# Minibinder substitutions against a DUF2787 protein

The target was a DUF2787 domain-containing protein from Vibrionaceae.

Target sequence: MNKTMPHPLLVDYLNTLIKKLDIPGYASRVALNFRISEYYRSRTGFPPVEVQLERGPSHSSHSTWRIVFVTSFSYPTENASEVDVELYFNFLRGWFYQPDAERCNLHQPKVTALYQSYEVAFLRQLALNSFDIIQATITAIDHAKAATELPYKKEKNNYGQTYH

Starting binder sequence: MTREEFLDKVIDLVLAREDLKSPNKLAFLSEFDQMADAFYGDEVDFTDEEVKELAEEYLKEFKKRVKEEEEREKNQ

Structure prediction before any mutation:
């Protein structure tokens, strides 16, 4: 039973962060983007991270968010003008992906070791407050719950809104 | 085939595309996963060719949305 899973410390940290962002009760998925501005200029330091989280159908603003995937980005070549996916860990469907390779099972021992090493490094950067840009975007909503909320108070917190 | 087999085939088809950057491939697959959970049962009655055609249709609409969004951002 060697499953690759996010460490509880990361889950707890991200849940605390999301609670501070006042995400609408009808949001069912959120993408968190962590960036160090200097990385894009110098191409050194810790690369950008995206974490997508979801909460279940009975969710409220106090529901526990679960990690769907963690993505690391980097410049694929010295001459690239944009970052691209470097590592992709999908916990919902259990697969791992890198460009130029066939995707594989997330729970293979080599992928587990890679994720654990990556997660330790990411947690260290979070503890050091290294990310100067942290953005949240709503990527899915619970339509039943959205329909019951008063439009006056929630109209501007629709799908795709960015929270800082 | 099972829904899991269907999803696996779509994932592999999308990851093999050369006309999409990896972030857009993964964004599409995230949307597709949510759509498939909402609209398909545990079994689907598709041939491999039908899966390919369906994936192409969804990708075509996704790419159109991405292009429109990029044009709006350029014009702001």

All structures and binding outcomes here were computed, and none was measured.

Mutant 1. With D8→E and L15→S, the binder's predicted grip was far looser than that of the starting design, which remained the baseline. In helix 1, D8 had made a salt bridge and a backbone hydrogen bond with target R103, while L15 lay against target W95, Y97 and R103. The mutant docked differently, with E8 against target V120 and S15 grazing target H7, P8 and L9. A small polar serine probably could not cover the aromatic patch, although D8→E may also have contributed.

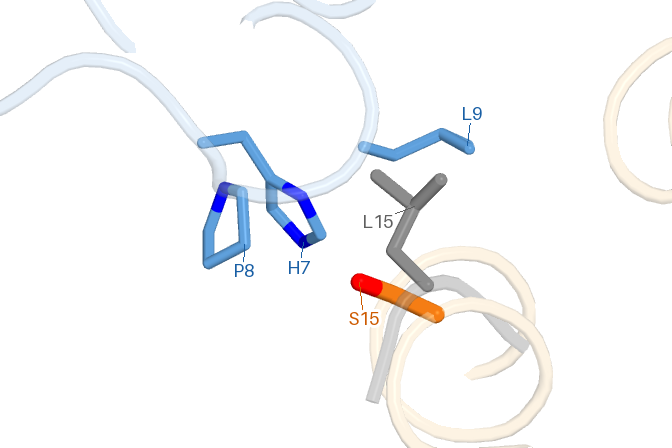
L15→S near target H7, P8 and L9, with the old binder laid onto the new pose, the old side chain gray, the new one orange and target residues blue. In every panel, a dashed line is a polar contact in that particular model; a bond that most other predictions lack is treated as absent in the text.

Mutant 2. For binding, S30→G with D33→E was predicted to be detrimental, and the pair was dropped. In helix 2, S30 had hydrogen-bonded to target R29 and Q52, whereas glycine, lacking a side chain, only brushed R29. D33 had paired with target R29 and R93, but E33 kept only R29. Target R93 left binder D37 and met binder E4, L7 and D8, while binder L29 lost target W95. The new contacts evidently did not offset the losses.

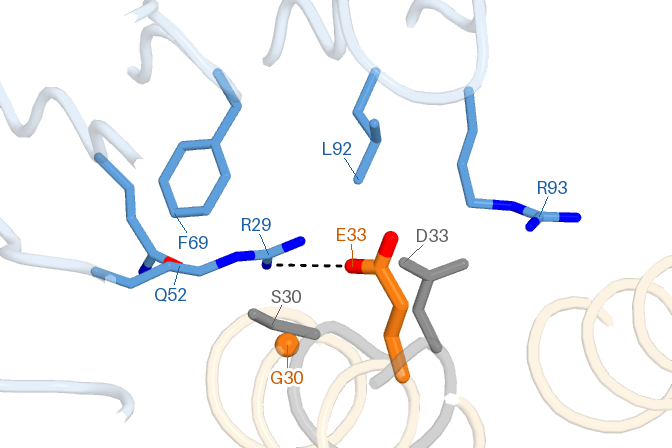
S30→G and D33→E with target R29, Q52, F69, L92 and R93.

Mutant 3. The computed verdict on L7→I with L29→R was a severely impaired binder, which was set aside. L7 had only skimmed target R93, but L29 in helix 2 had rested on target W95. The mutant could not be placed reliably. Putting a charge at a hydrophobic contact was the likelier cause, though neither substitution was tested alone.

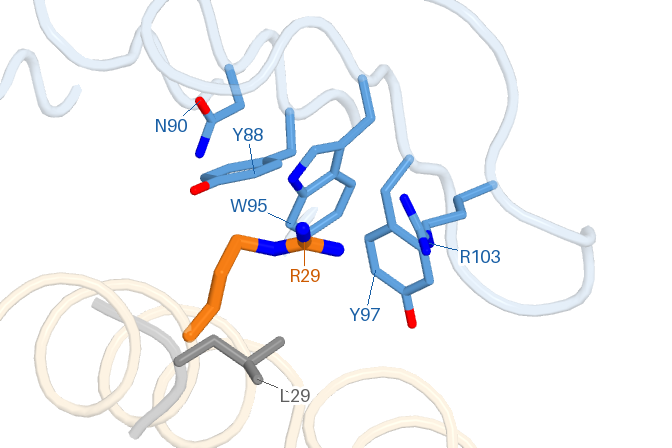
L29→R overlaid on the baseline pose, near target Y88, W95 and Y97.

Mutant 4. The predicted effect of P23→M, L26→M and Q34→M, all in helix 2, was an improvement, and this became the baseline. M23 kept proline's contacts with target F73 and D84, lost V85, and gained a backbone hydrogen bond to D84, as did binder S22. M26 also gave up target V85 but stayed against Y88, W95 and Y97. M34 retained target R29 and reached A140. Flexible, nonpolar methionine may have fitted these surfaces well, and unlike proline it has a backbone NH to donate. The individual contributions were not separated.

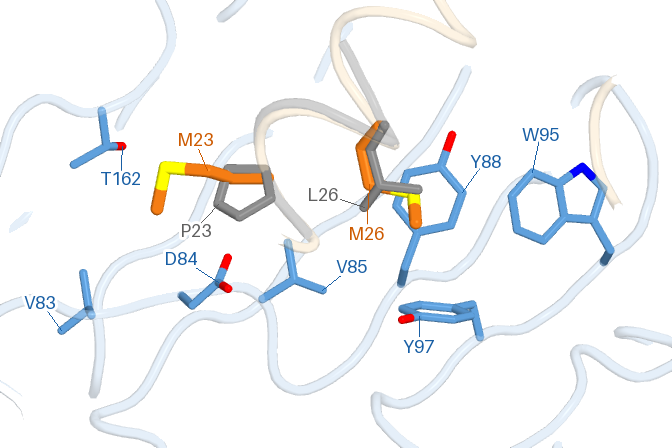
P23→M and L26→M with target D84, V85, Y88, W95 and Y97.

Mutant 5. The A27→F, D33→W mutant was predicted to hold the target far more loosely, and the baseline stood. A27 had no lasting target contact, while D33 had formed salt bridges with target R29 and R93. No dependable pose emerged. Tryptophan removed the charge that complemented those arginines, and either bulky ring might have crowded its surroundings.

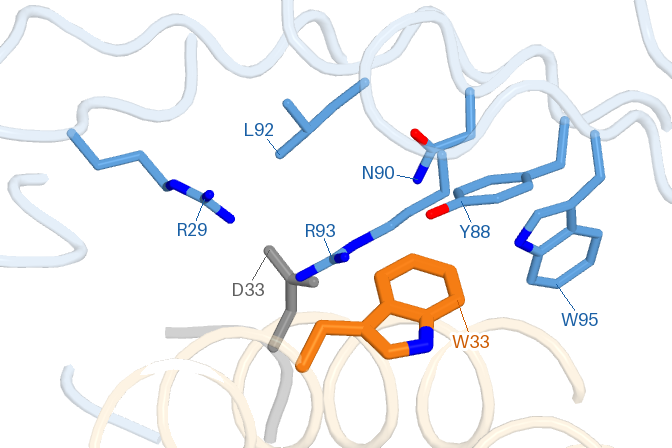
D33→W with target R29, L92, R93 and W95.

Mutant 6. D12→G with L15→M was computed to be highly detrimental and was not kept. D12 had formed a salt bridge with target R103, next to the contacts of L15 with target W95, Y97 and R103. The mutant's placement was uncertain. Glycine removed an acid and tends to destabilize helices, so the milder methionine substitution could not be judged separately.

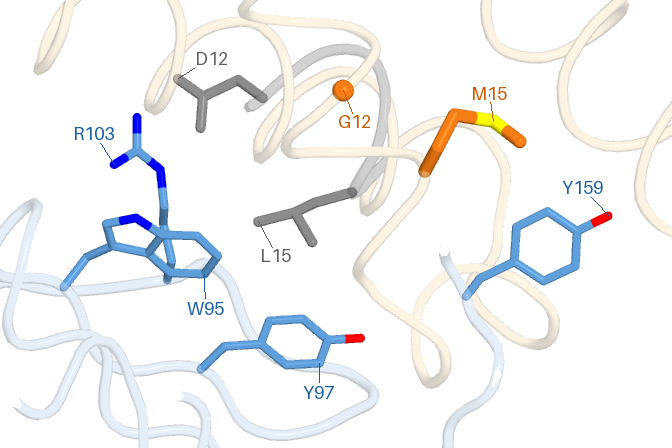
D12→G and L15→M overlaid on the baseline pose, near target W95, Y97 and R103.

Mutant 7. For D37→E with E73→A, the predicted verdict was a greatly impaired binder, and both were discarded. D37 in helix 2 had paired with target R93, and E73 in helix 3 made no steady contact. The complex could not be modelled with confidence. Since glutamate preserved the charge, the earlier contacts offered no clear explanation.

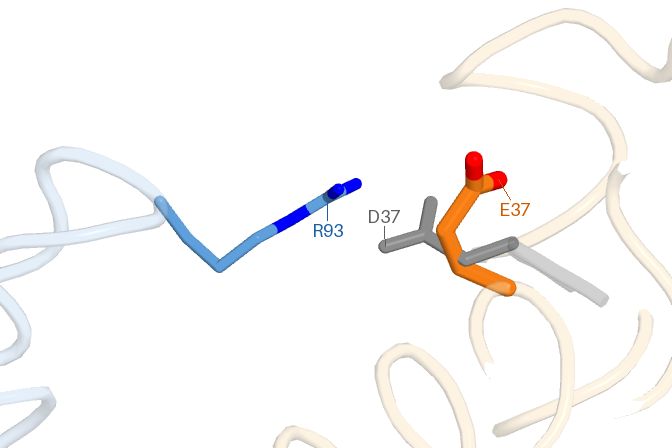
D37→E with target R93.

Mutant 8. The modelled effect of D33→I with E73→P was a large reduction in binding, leaving the baseline unchanged. No trustworthy pose was found. Isoleucine could not replace the salt bridges of D33 with target R29 and R93. E73 was not a target contact, but proline there could have disturbed the end of helix 3.

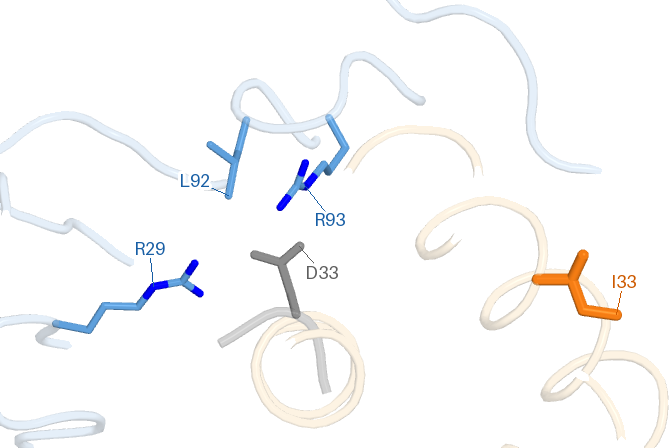
D33→I overlaid on the baseline pose, near target R29, L92 and R93.

Mutant 9. With L7→D and E73→I, the predicted grip was looser, and the mutant was dropped. Like leucine, D7 only grazed target R93, forming no salt bridge, and I73 made no steady contact. Binder R3 now lay close to target R93, so repulsion between like charges may have played a part.

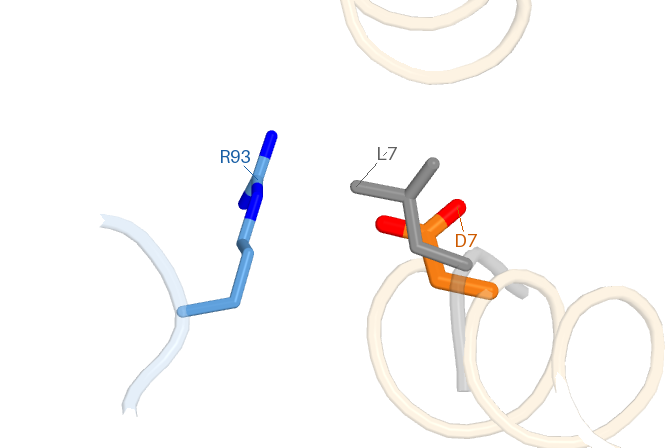
L7→D with target R93.

Mutant 10. S22→P with A55→V was predicted to be beneficial, and both entered the baseline. S22 had touched target V85 and hydrogen-bonded to Y97 and, through its backbone, D84. P22 instead nestled against target D84 and P99. Proline often suits the start of a helix, and may have stiffened helix 2 while adding nonpolar contact. Position 55 in helix 3 had no steady target contact before or after, though an indirect contribution remained possible.

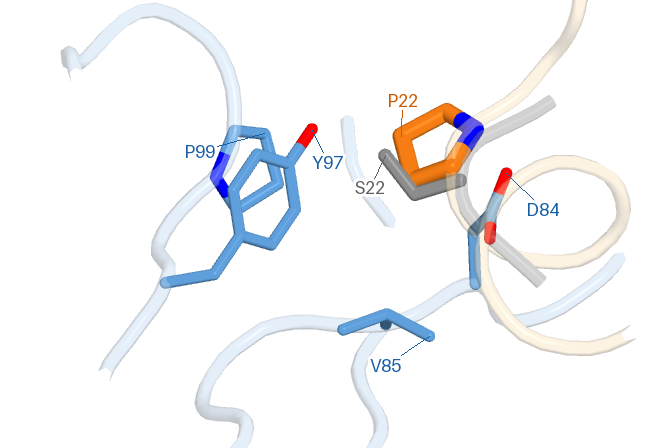
S22→P with target D84, V85, Y97 and P99.

Mutant 11. The computed verdict on D8→T with L15→F was a much impaired binder, which was not retained. T8 lost the salt bridge and backbone hydrogen bond that D8 had made with target R103. F15 kept leucine's partners, target W95, Y97 and R103, while binder P22 moved from target P99 to Y97. Losing the acid was the most visible change, but the larger ring may also have fitted poorly.

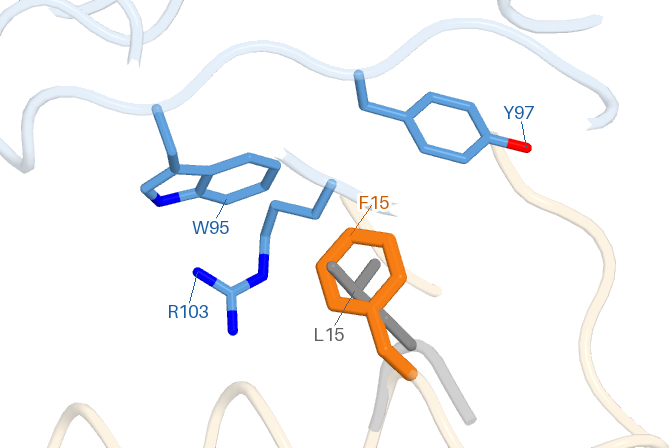
L15→F with target W95, Y97 and R103.

Mutant 12. The expected effect of K25→W with D33→E was a steep reduction in binding, and the baseline stayed. K25 in helix 2 had only brushed target Y97, while D33 had bridged target R29 and R93. The mutant had no reliable placement. Together with mutant 2, this suggested that side-chain length mattered at position 33 as well as charge, although the tryptophan could have been responsible.

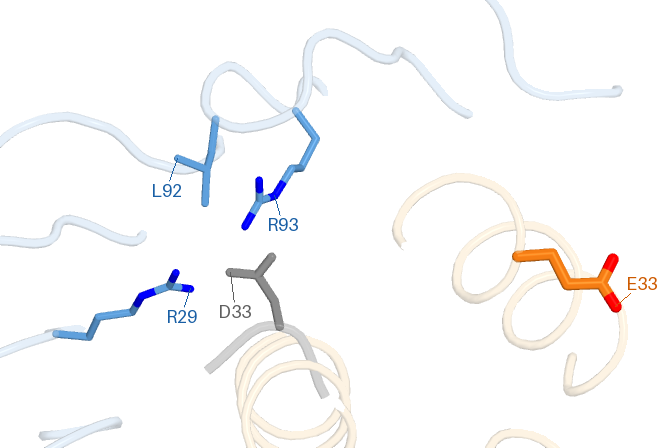
D33→E overlaid on the baseline pose, near target R29, L92 and R93.

Mutant 13. With I11→V, D12→W and L15→D, the modelled grip was far looser, and none was carried forward. I11 had leaned on target W95 and R103, D12 had paired with R103, and L15 had covered W95, Y97 and R103. No convincing pose remained. Shortening one hydrophobic side chain, charging another and removing the salt bridge probably undid the fit of helix 1.

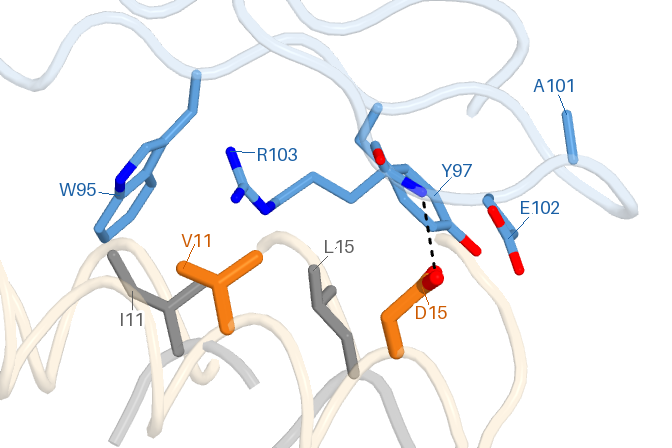
I11→V and L15→D with target W95, Y97, E102 and R103.

Mutant 14. For binding, S30→N with D37→T was predicted to be beneficial, giving a new baseline. By this stage S30 hydrogen-bonded only to target Q52, and D37 had no steady contact. N30 bonded to target R29 and Q52 and lay against F69, while T37 hydrogen-bonded to target R93. Binder D33 lost its salt bridge with target R29. The longer reach of the asparagine amide and the new threonine bond plausibly outweighed that loss.

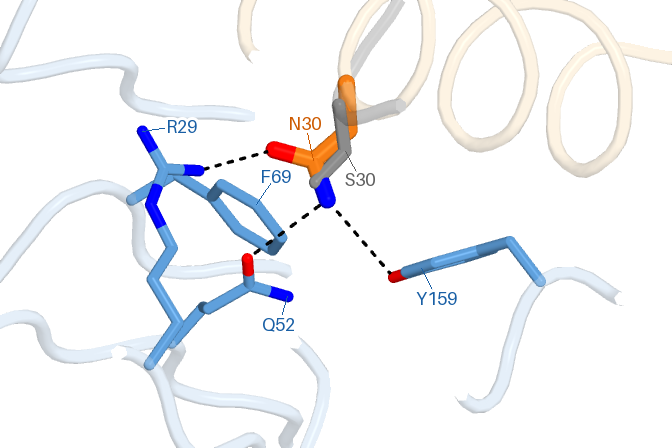
S30→N with target R29, Q52, F69 and Y159.

Mutant 15. The predicted verdict on L7→A with N30→F was a badly impaired binder, and it was discarded. A7, like L7, only skimmed target R93. F30 pressed against target Q52 but lacked asparagine's hydrogen bonds to R29 and Q52 and its contact with F69. The pose shifted, and binder T37 lost its bond to target R93. As with mutant 2, the result suggested that position 30 needed a polar side chain.

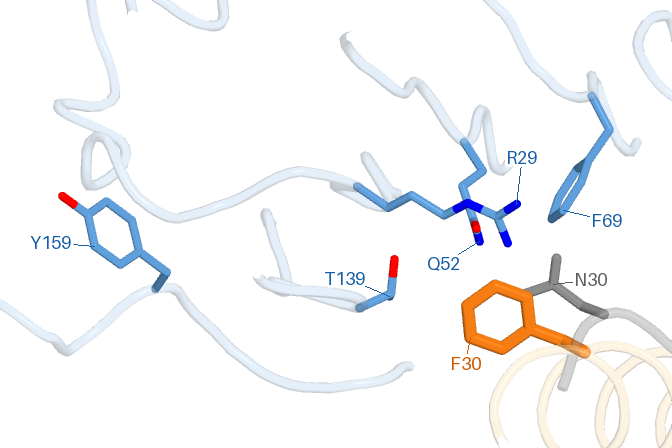
N30→F with target R29, Q52, F69 and T139.

Mutant 16. The computed effect of P22→R with K25→E was a large reduction in binding, so the baseline was kept. In that baseline P22 sat against target D84, Y97 and P99, and K25 lightly touched Y97. The mutant could not be docked with confidence. Long, charged arginine may have suited the site poorly despite the nearby target D84, but the charge reversal at position 25 could also have mattered.

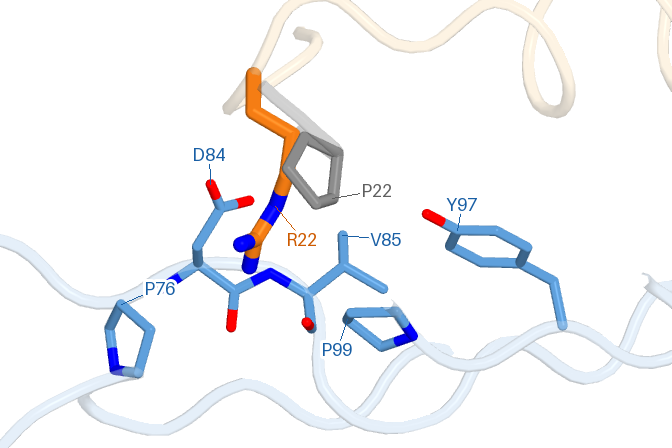
P22→R overlaid on the baseline pose, near target D84, V85, Y97 and P99.

The best design was mutant 14, which carried S22→P, P23→M, L26→M, S30→N, Q34→M, D37→T and A55→V. Its interface was modelled with confidence, and it was predicted to bind far better than the starting design.

Final binder sequence: MTREEFLDKVIDLVLAREDLKPMNKMAFLNEFDMMATAFYGDEVDFTDEEVKELVEEYLKEFKKRVKEEEEREKNQ

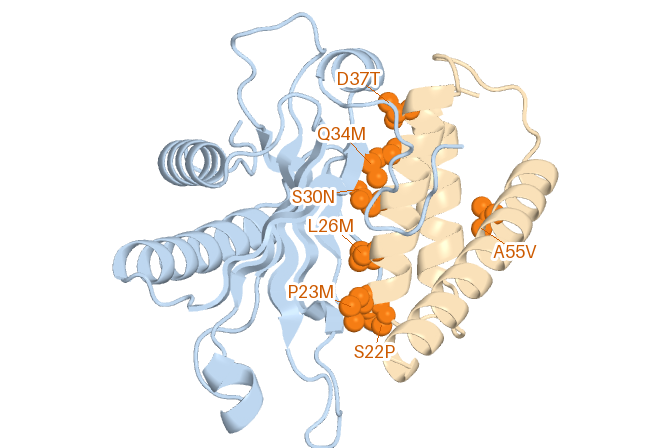
The final complex, with the target pale blue, the binder pale orange and side chains that differ from the start as orange spheres.

The predictions favored a hydrophobic face, made of binder I11, L15, M26 and L29, over the target's aromatic Y88, W95 and Y97. Around it they favored acids facing arginines, with binder D8 and D12 at target R103 and binder D33 at target R93, while binder K21 paired with target E82. Helix 2 did best with compact proline at position 22 and methionine at 23 near target D84, a hydrogen-bonding asparagine at 30 for target R29 and Q52, methionine at 34 against target R29, and a small polar threonine at 37 for target R93.

The predictions disfavored polar or charged residues at binder positions 15 and 29, loss of the aspartates at 8, 12 or 33, and glycine or phenylalanine at 30. Even mutants with conservative changes, such as aspartate to glutamate or another hydrophobic residue at 15, fared poorly. Every mutant combined substitutions, so these preferences were inferences rather than isolated effects.